Student: The target is Escherichia coli CobU, a bifunctional adenosylcobalamin biosynthesis protein.

Target sequence: MMILVTGGARSGKSRHAEALIGDSSQVLYIATSQILDDEMAARIEHHRQGRPEHWRTVERWQHLDELIHADINPNEVVLLECVTTMVTNLLFDYGGDKDPDEWDYQAMEQAINAEIQSLIAACQRCPAKVVLVTNEVGMGIVPESRLARHFRDIAGRVNQQLAAAANEVWLVVSGIGVKIK

Starting minibinder: QDREEREFELLVARFLRKFREAGPKQPSRQFAILVFFKLVFLGFVEPDLTEDEKRLVRRLDEMIAIVDAARRRQ

Tutor: All structures here are computed rather than measured, as is every verdict on whether binding rises, falls or holds.

Student: What does E4S+E9G+G43Q do to the starting binder?

Tutor: Predicted affinity is higher, and this becomes the running best. Binder E4 pairs with target K13 but sits near the negative target E81; serine hydrogen-bonds to E81 instead, plausibly relieving repulsion. Binder Q43 reaches target G140 and I141, where glycine only grazes G140. Binder position 9 has no steady contact either way. No substitution can take the credit alone.

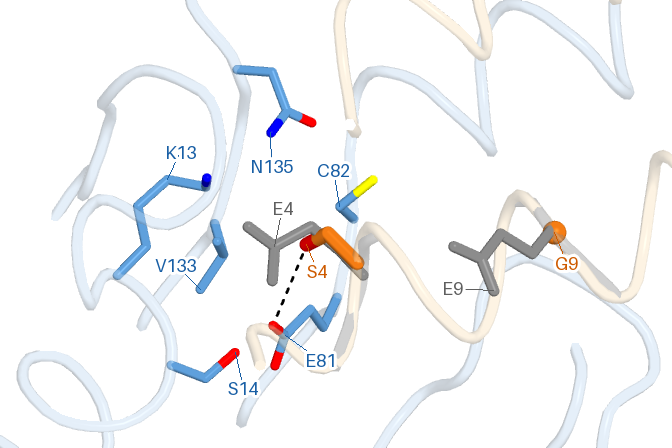
E4S and E9G near target K13, S14 and E81, with old side chains gray, new ones orange and target residues blue. In every panel, a dashed line is a polar contact in that particular model; a bond that most other predictions lack is treated as absent in the text.

Student: What about R55E, in the binder's third helix?

Tutor: It is a poorer predicted binder. Glutamate meets target M40 and R43, where arginine has no steady partner, but binder R3 and S4 lose polar contacts with target E81. Those distant losses may outweigh the gain.

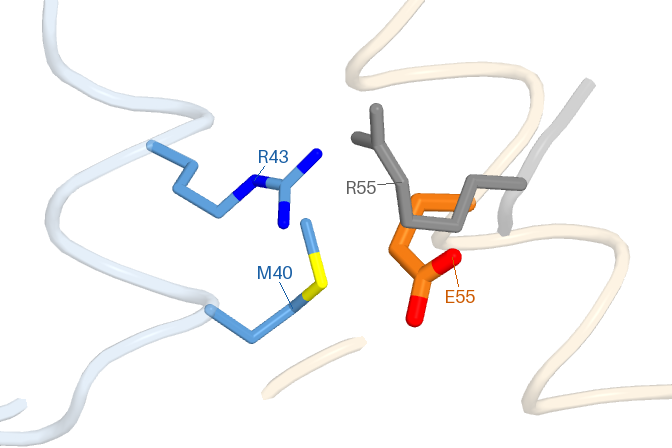
R55E beside target M40 and R43.

Student: And E5Y+R6Y+R17S, in the first helix?

Tutor: Predicted affinity is far lower. Binder Y5 reaches target G8, A9 and N135 but gives up the salt bridge to target R10. Binder Y6 lies against target I44, H47 and R48, and binder S17 bonds to target D38. Meanwhile binder D2 loses backbone bonds to target S11 and K13, so the bulky rings may unsettle that region.

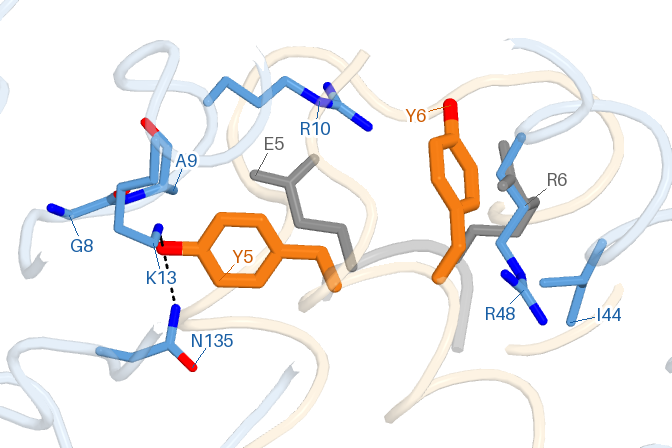
E5Y and R6Y among target A9, R10, I44 and R48.

Student: How does D2H+A32V+Q43S fare?

Tutor: This variant is a far poorer predicted binder, and its pose shifts. Binder D2 bonds to the backbone of target S11, K13 and S14 and pairs with the lysine's charge; histidine keeps none of that. Binder V32 gains hydrophobic contacts, while binder S43 leaves target G140 for A9 and N135. Losing the aspartate is a plausible cause, though it is not isolated.

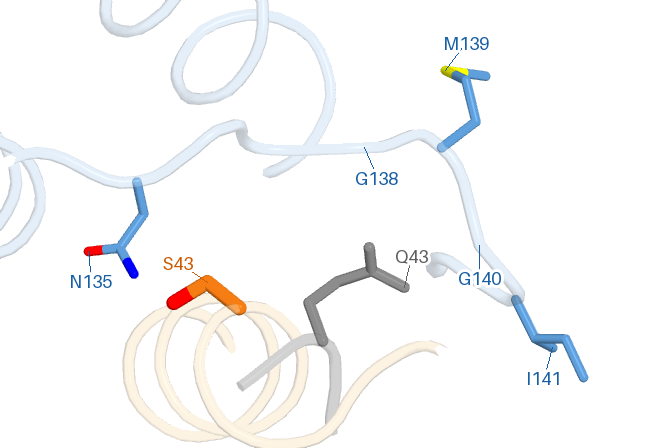
Q43S with target N135, G140 and I141.

Student: What happens with R6I+A32K+R55E?

Tutor: It is a better predicted binder and becomes the running best. Binder A32 touches only target P100, whereas lysine adds salt bridges to the flanking D99 and D101. Binder I6 trades a backbone bond to target Q49 for contact with H47, and binder E55 again meets target M40 and R43. Since R55E alone is unfavorable, its companions may supply the gain or change its effect.

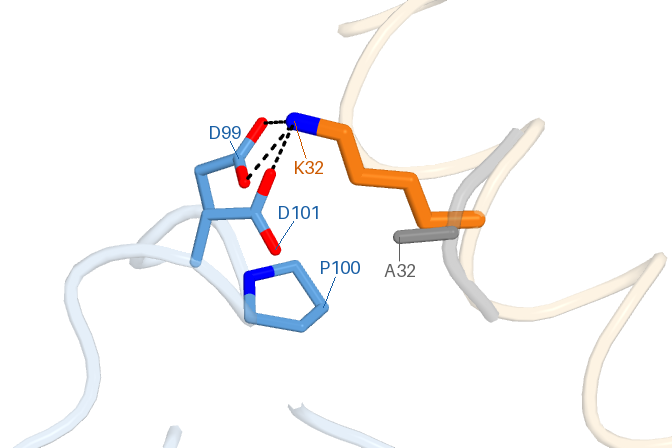
A32K beside target D99, P100 and D101.

Student: Does S4N change anything?

Tutor: Predicted affinity is about the same, so serine stays. Asparagine keeps the backbone bond to target E81 and contact with C82, while its side chain bonds to target N135 instead of E81, apparently an even exchange.

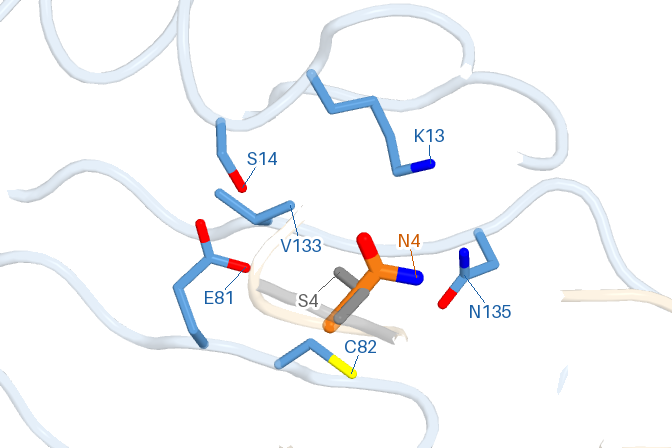
S4N near target E81, C82 and N135.

Student: What about shortening an acid with E55D?

Tutor: It is a comparable predicted binder and is not kept. Both acids touch target M40 and R43. Aspartate adds a salt bridge to that arginine without evident benefit.

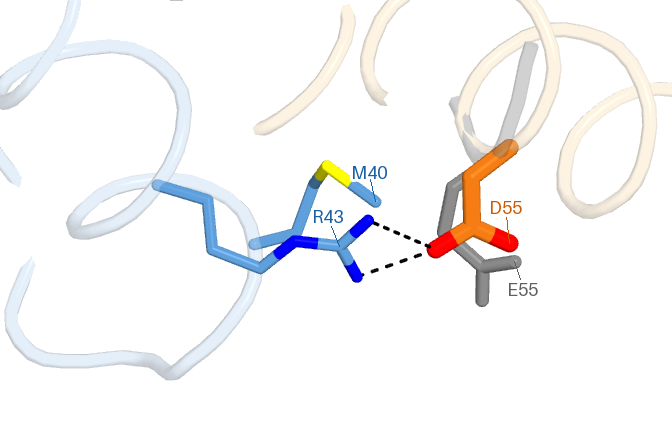
E55D with target M40 and R43.

Student: How does R14L+F15W+L49Q compare?

Tutor: Predicted affinity hardly moves, and the running best stands. Binder L14 keeps target L36 but loses arginine's contacts with target W61 and N89. Tryptophan, like phenylalanine, rests against target F92, and either residue at binder position 49 only brushes target R10.

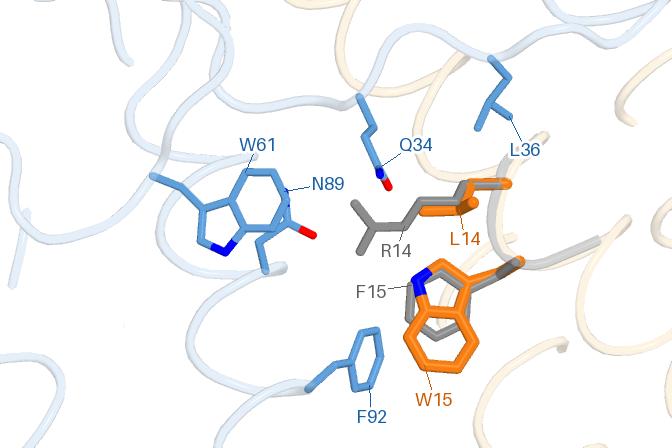
R14L and F15W among target L36, W61, N89 and F92.

Student: And R29H, in the binder's second helix?

Tutor: Predicted affinity is similar, and arginine stays. Histidine loses backbone bonds to target G96 and K98 but keeps the one to D97 and still lies along that loop, which may be enough.

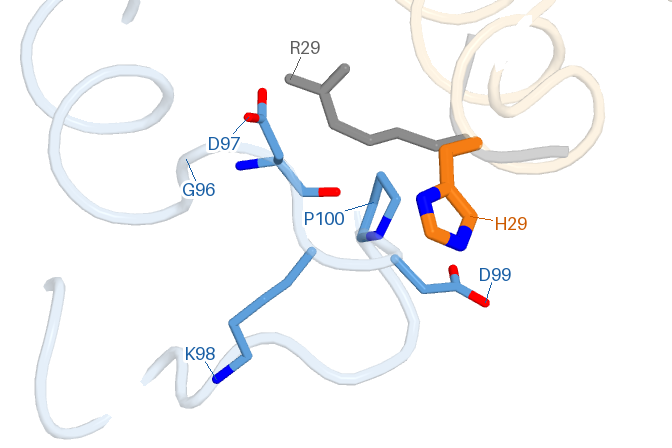
R29H along target G96 to P100.

Student: What comes of I6E+F15Q+F44M?

Tutor: It is about as good a predicted binder, and nothing is carried forward. Binder E6 extends its contacts from target H47 to I44, E45 and H46, while binder Q15 loses target F92. Binder M44 touches target V137 in place of T84 and N135. Gains and losses may cancel.

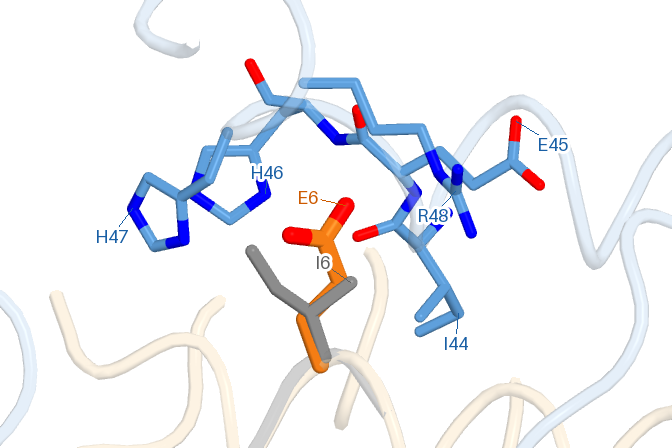
I6E beside target I44 to R48.

Student: What about E5I+S28K+I33Y?

Tutor: Predicted affinity holds level, leaving the running best in place. Isoleucine still touches target R10 but cannot form glutamate's salt bridge, and lysine loses serine's hydrogen bond to target D99. Tyrosine keeps target F92 and P100 and adds W103 and a bond to the G96 backbone, perhaps compensating.

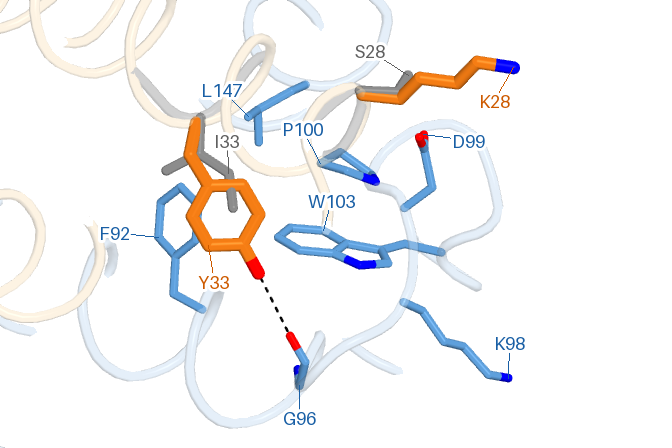
I33Y and S28K near target F92, G96, D99, P100 and W103.

Student: How does F44N fare?

Tutor: Predicted affinity is lower, so phenylalanine stays. Its ring rests against target T84 and N135, whereas asparagine only skims target A9, R10 and N135. A short polar side chain probably suits this spot less than a larger hydrophobic one.

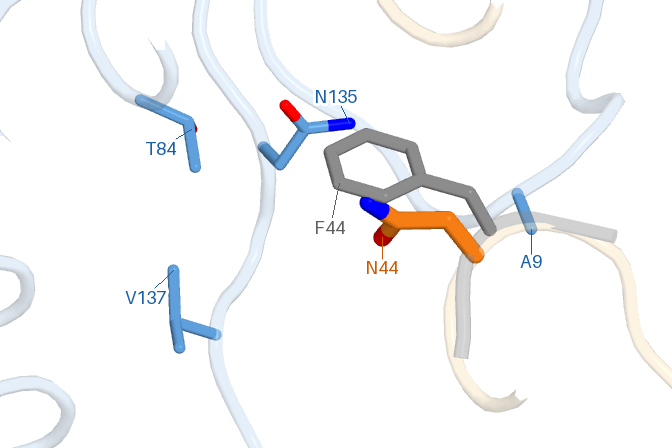
F44N with target A9, T84, N135 and V137.

Student: And R14Q+R29Y+F44M?

Tutor: This variant is an equivalent predicted binder and is set aside. Binder Q14 retains only target L36. Binder Y29 follows the same target loop as arginine, keeping the backbone bond to G96, and binder M44 makes only glancing contacts.

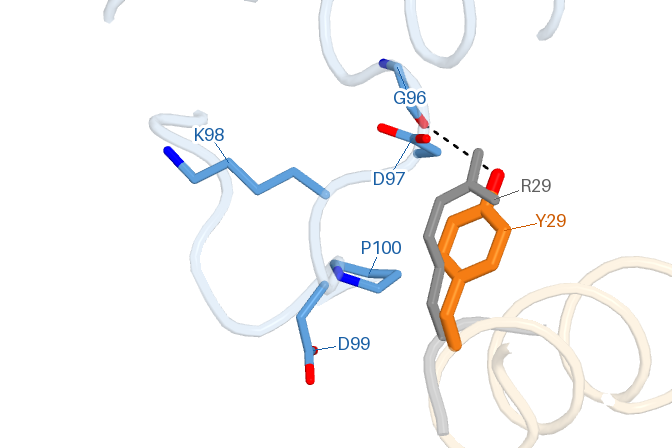
R29Y along target G96 to P100.

Student: What does removing a charge with E7Q do?

Tutor: Predicted affinity is essentially unchanged, and glutamate stays. Glutamine still hydrogen-bonds to target Y29 and S33 and touches A31, suggesting that the charge is dispensable here.

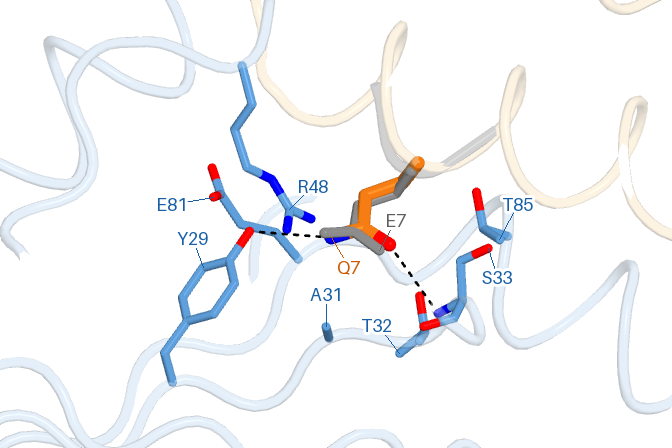
E7Q among target Y29, A31, S33 and E81.

Student: What happens with A13N+F36W+Q43H?

Tutor: It is a far poorer predicted binder, with no reliable placement on the target and so no new contacts to interpret. In the running best, binder A13 grazes target M40 and I44, binder Q43 bonds to target G140, and binder F36 nestles among target F92, L147, A148 and F151. Tryptophan might overfill that patch, but any of the substitutions could be responsible.

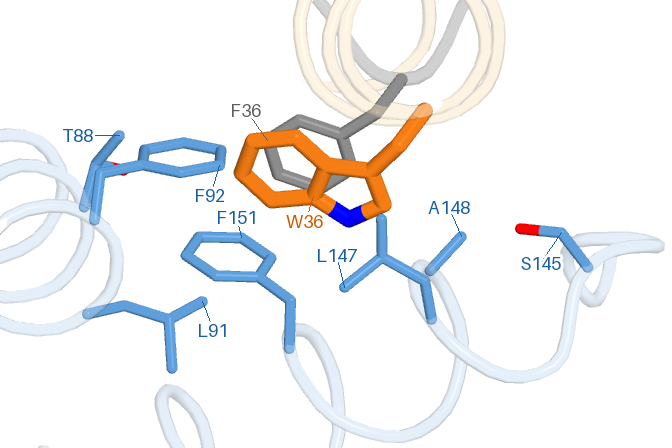
F36W with target F92, L147, A148 and F151.

Student: How about L56M?

Tutor: Predicted affinity stays about level, and leucine remains. Leucine touches target M40 and I44; methionine keeps only M40, so some variation in this hydrophobic contact seems tolerated.

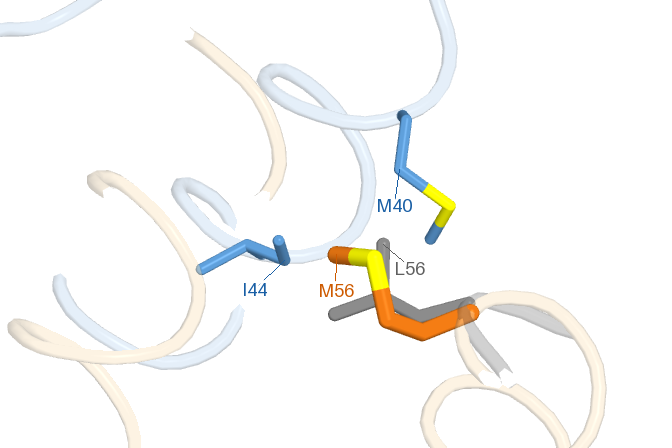
L56M beside target M40 and I44.

Student: And F44M by itself?

Tutor: Predicted affinity is slightly higher, making this the running best. Methionine only brushes target A9, R10 and N135, giving up phenylalanine's closer fit against T84 and N135, so local contacts do not explain the gain. Binder F8 gains contact with target T85. Given the asparagine result, a flexible side chain may help provided it stays hydrophobic.

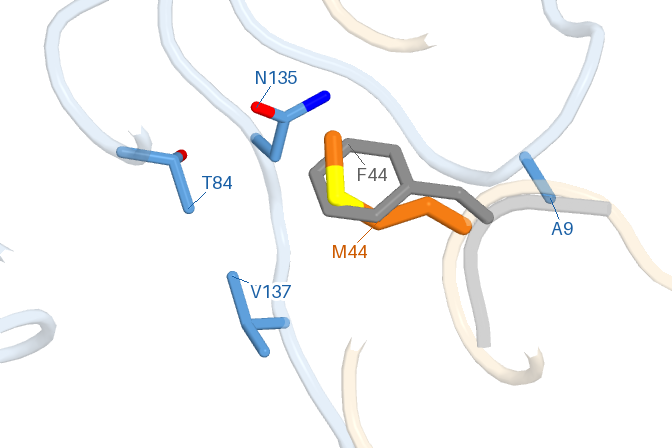
F44M with target A9, T84, N135 and V137.

Student: What does S28T do?

Tutor: It is a similar predicted binder, so serine stays. Threonine loses serine's hydrogen bond to target D99, suggesting that this bond contributes little.

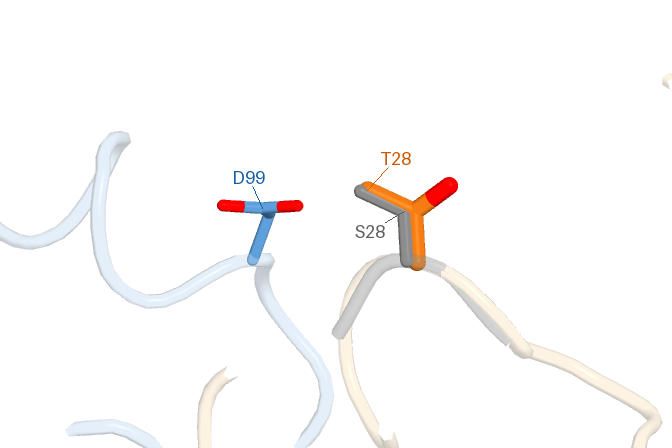
S28T beside target D99.

Student: Which design comes out best overall?

Tutor: The one carrying E4S+R6I+E9G+A32K+G43Q+F44M+R55E, a far better predicted binder than the start.

Its sequence: QDRSEIEFGLLVARFLRKFREAGPKQPSRQFKILVFFKLVFLQMVEPDLTEDEKELVRRLDEMIAIVDAARRRQ

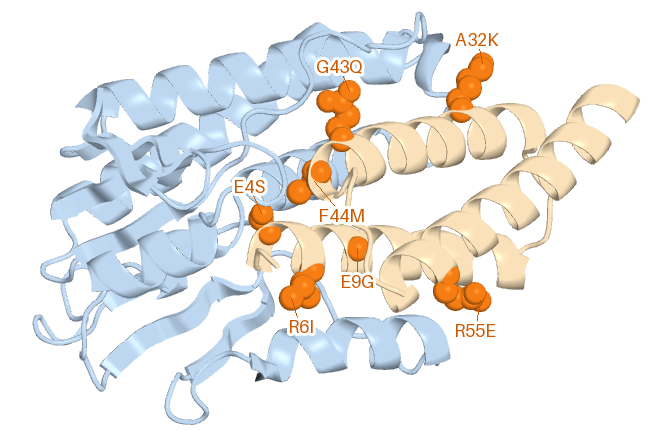
The whole final complex, with the target pale blue, the binder pale orange and side chains that differ from the start as orange spheres.

Student: So what does this target want from a binder?

Tutor: The predictions favor aspartate at binder position 2, where a carboxylate suits the backbone of target S11 to S14 and the charge of K13. At binder position 4, beside target E81, they favor a small, neutral hydrogen-bonding residue. The best design also has lysine at position 32 between target D99 and D101, isoleucine at 6 against target H47, and glutamine at 43 bonding to the target backbone at G138. These preferences rest mainly on combined substitutions.

Binder I33, F36, F37 and V40 cover the modelled hydrophobic patch around target F92 and F151. Binder position 44 does best with a hydrophobic side chain, methionine slightly ahead of phenylalanine, while positions 7, 28, 29 and 56 tolerate the alternatives tried.

The predictions argue against asparagine at binder position 44, and against the combinations that remove the aspartate at 2, put tyrosines at 5 and 6, or enlarge 36 while replacing 13 and 43. Added contacts alone do not ensure higher predicted affinity, especially when established ones are lost elsewhere.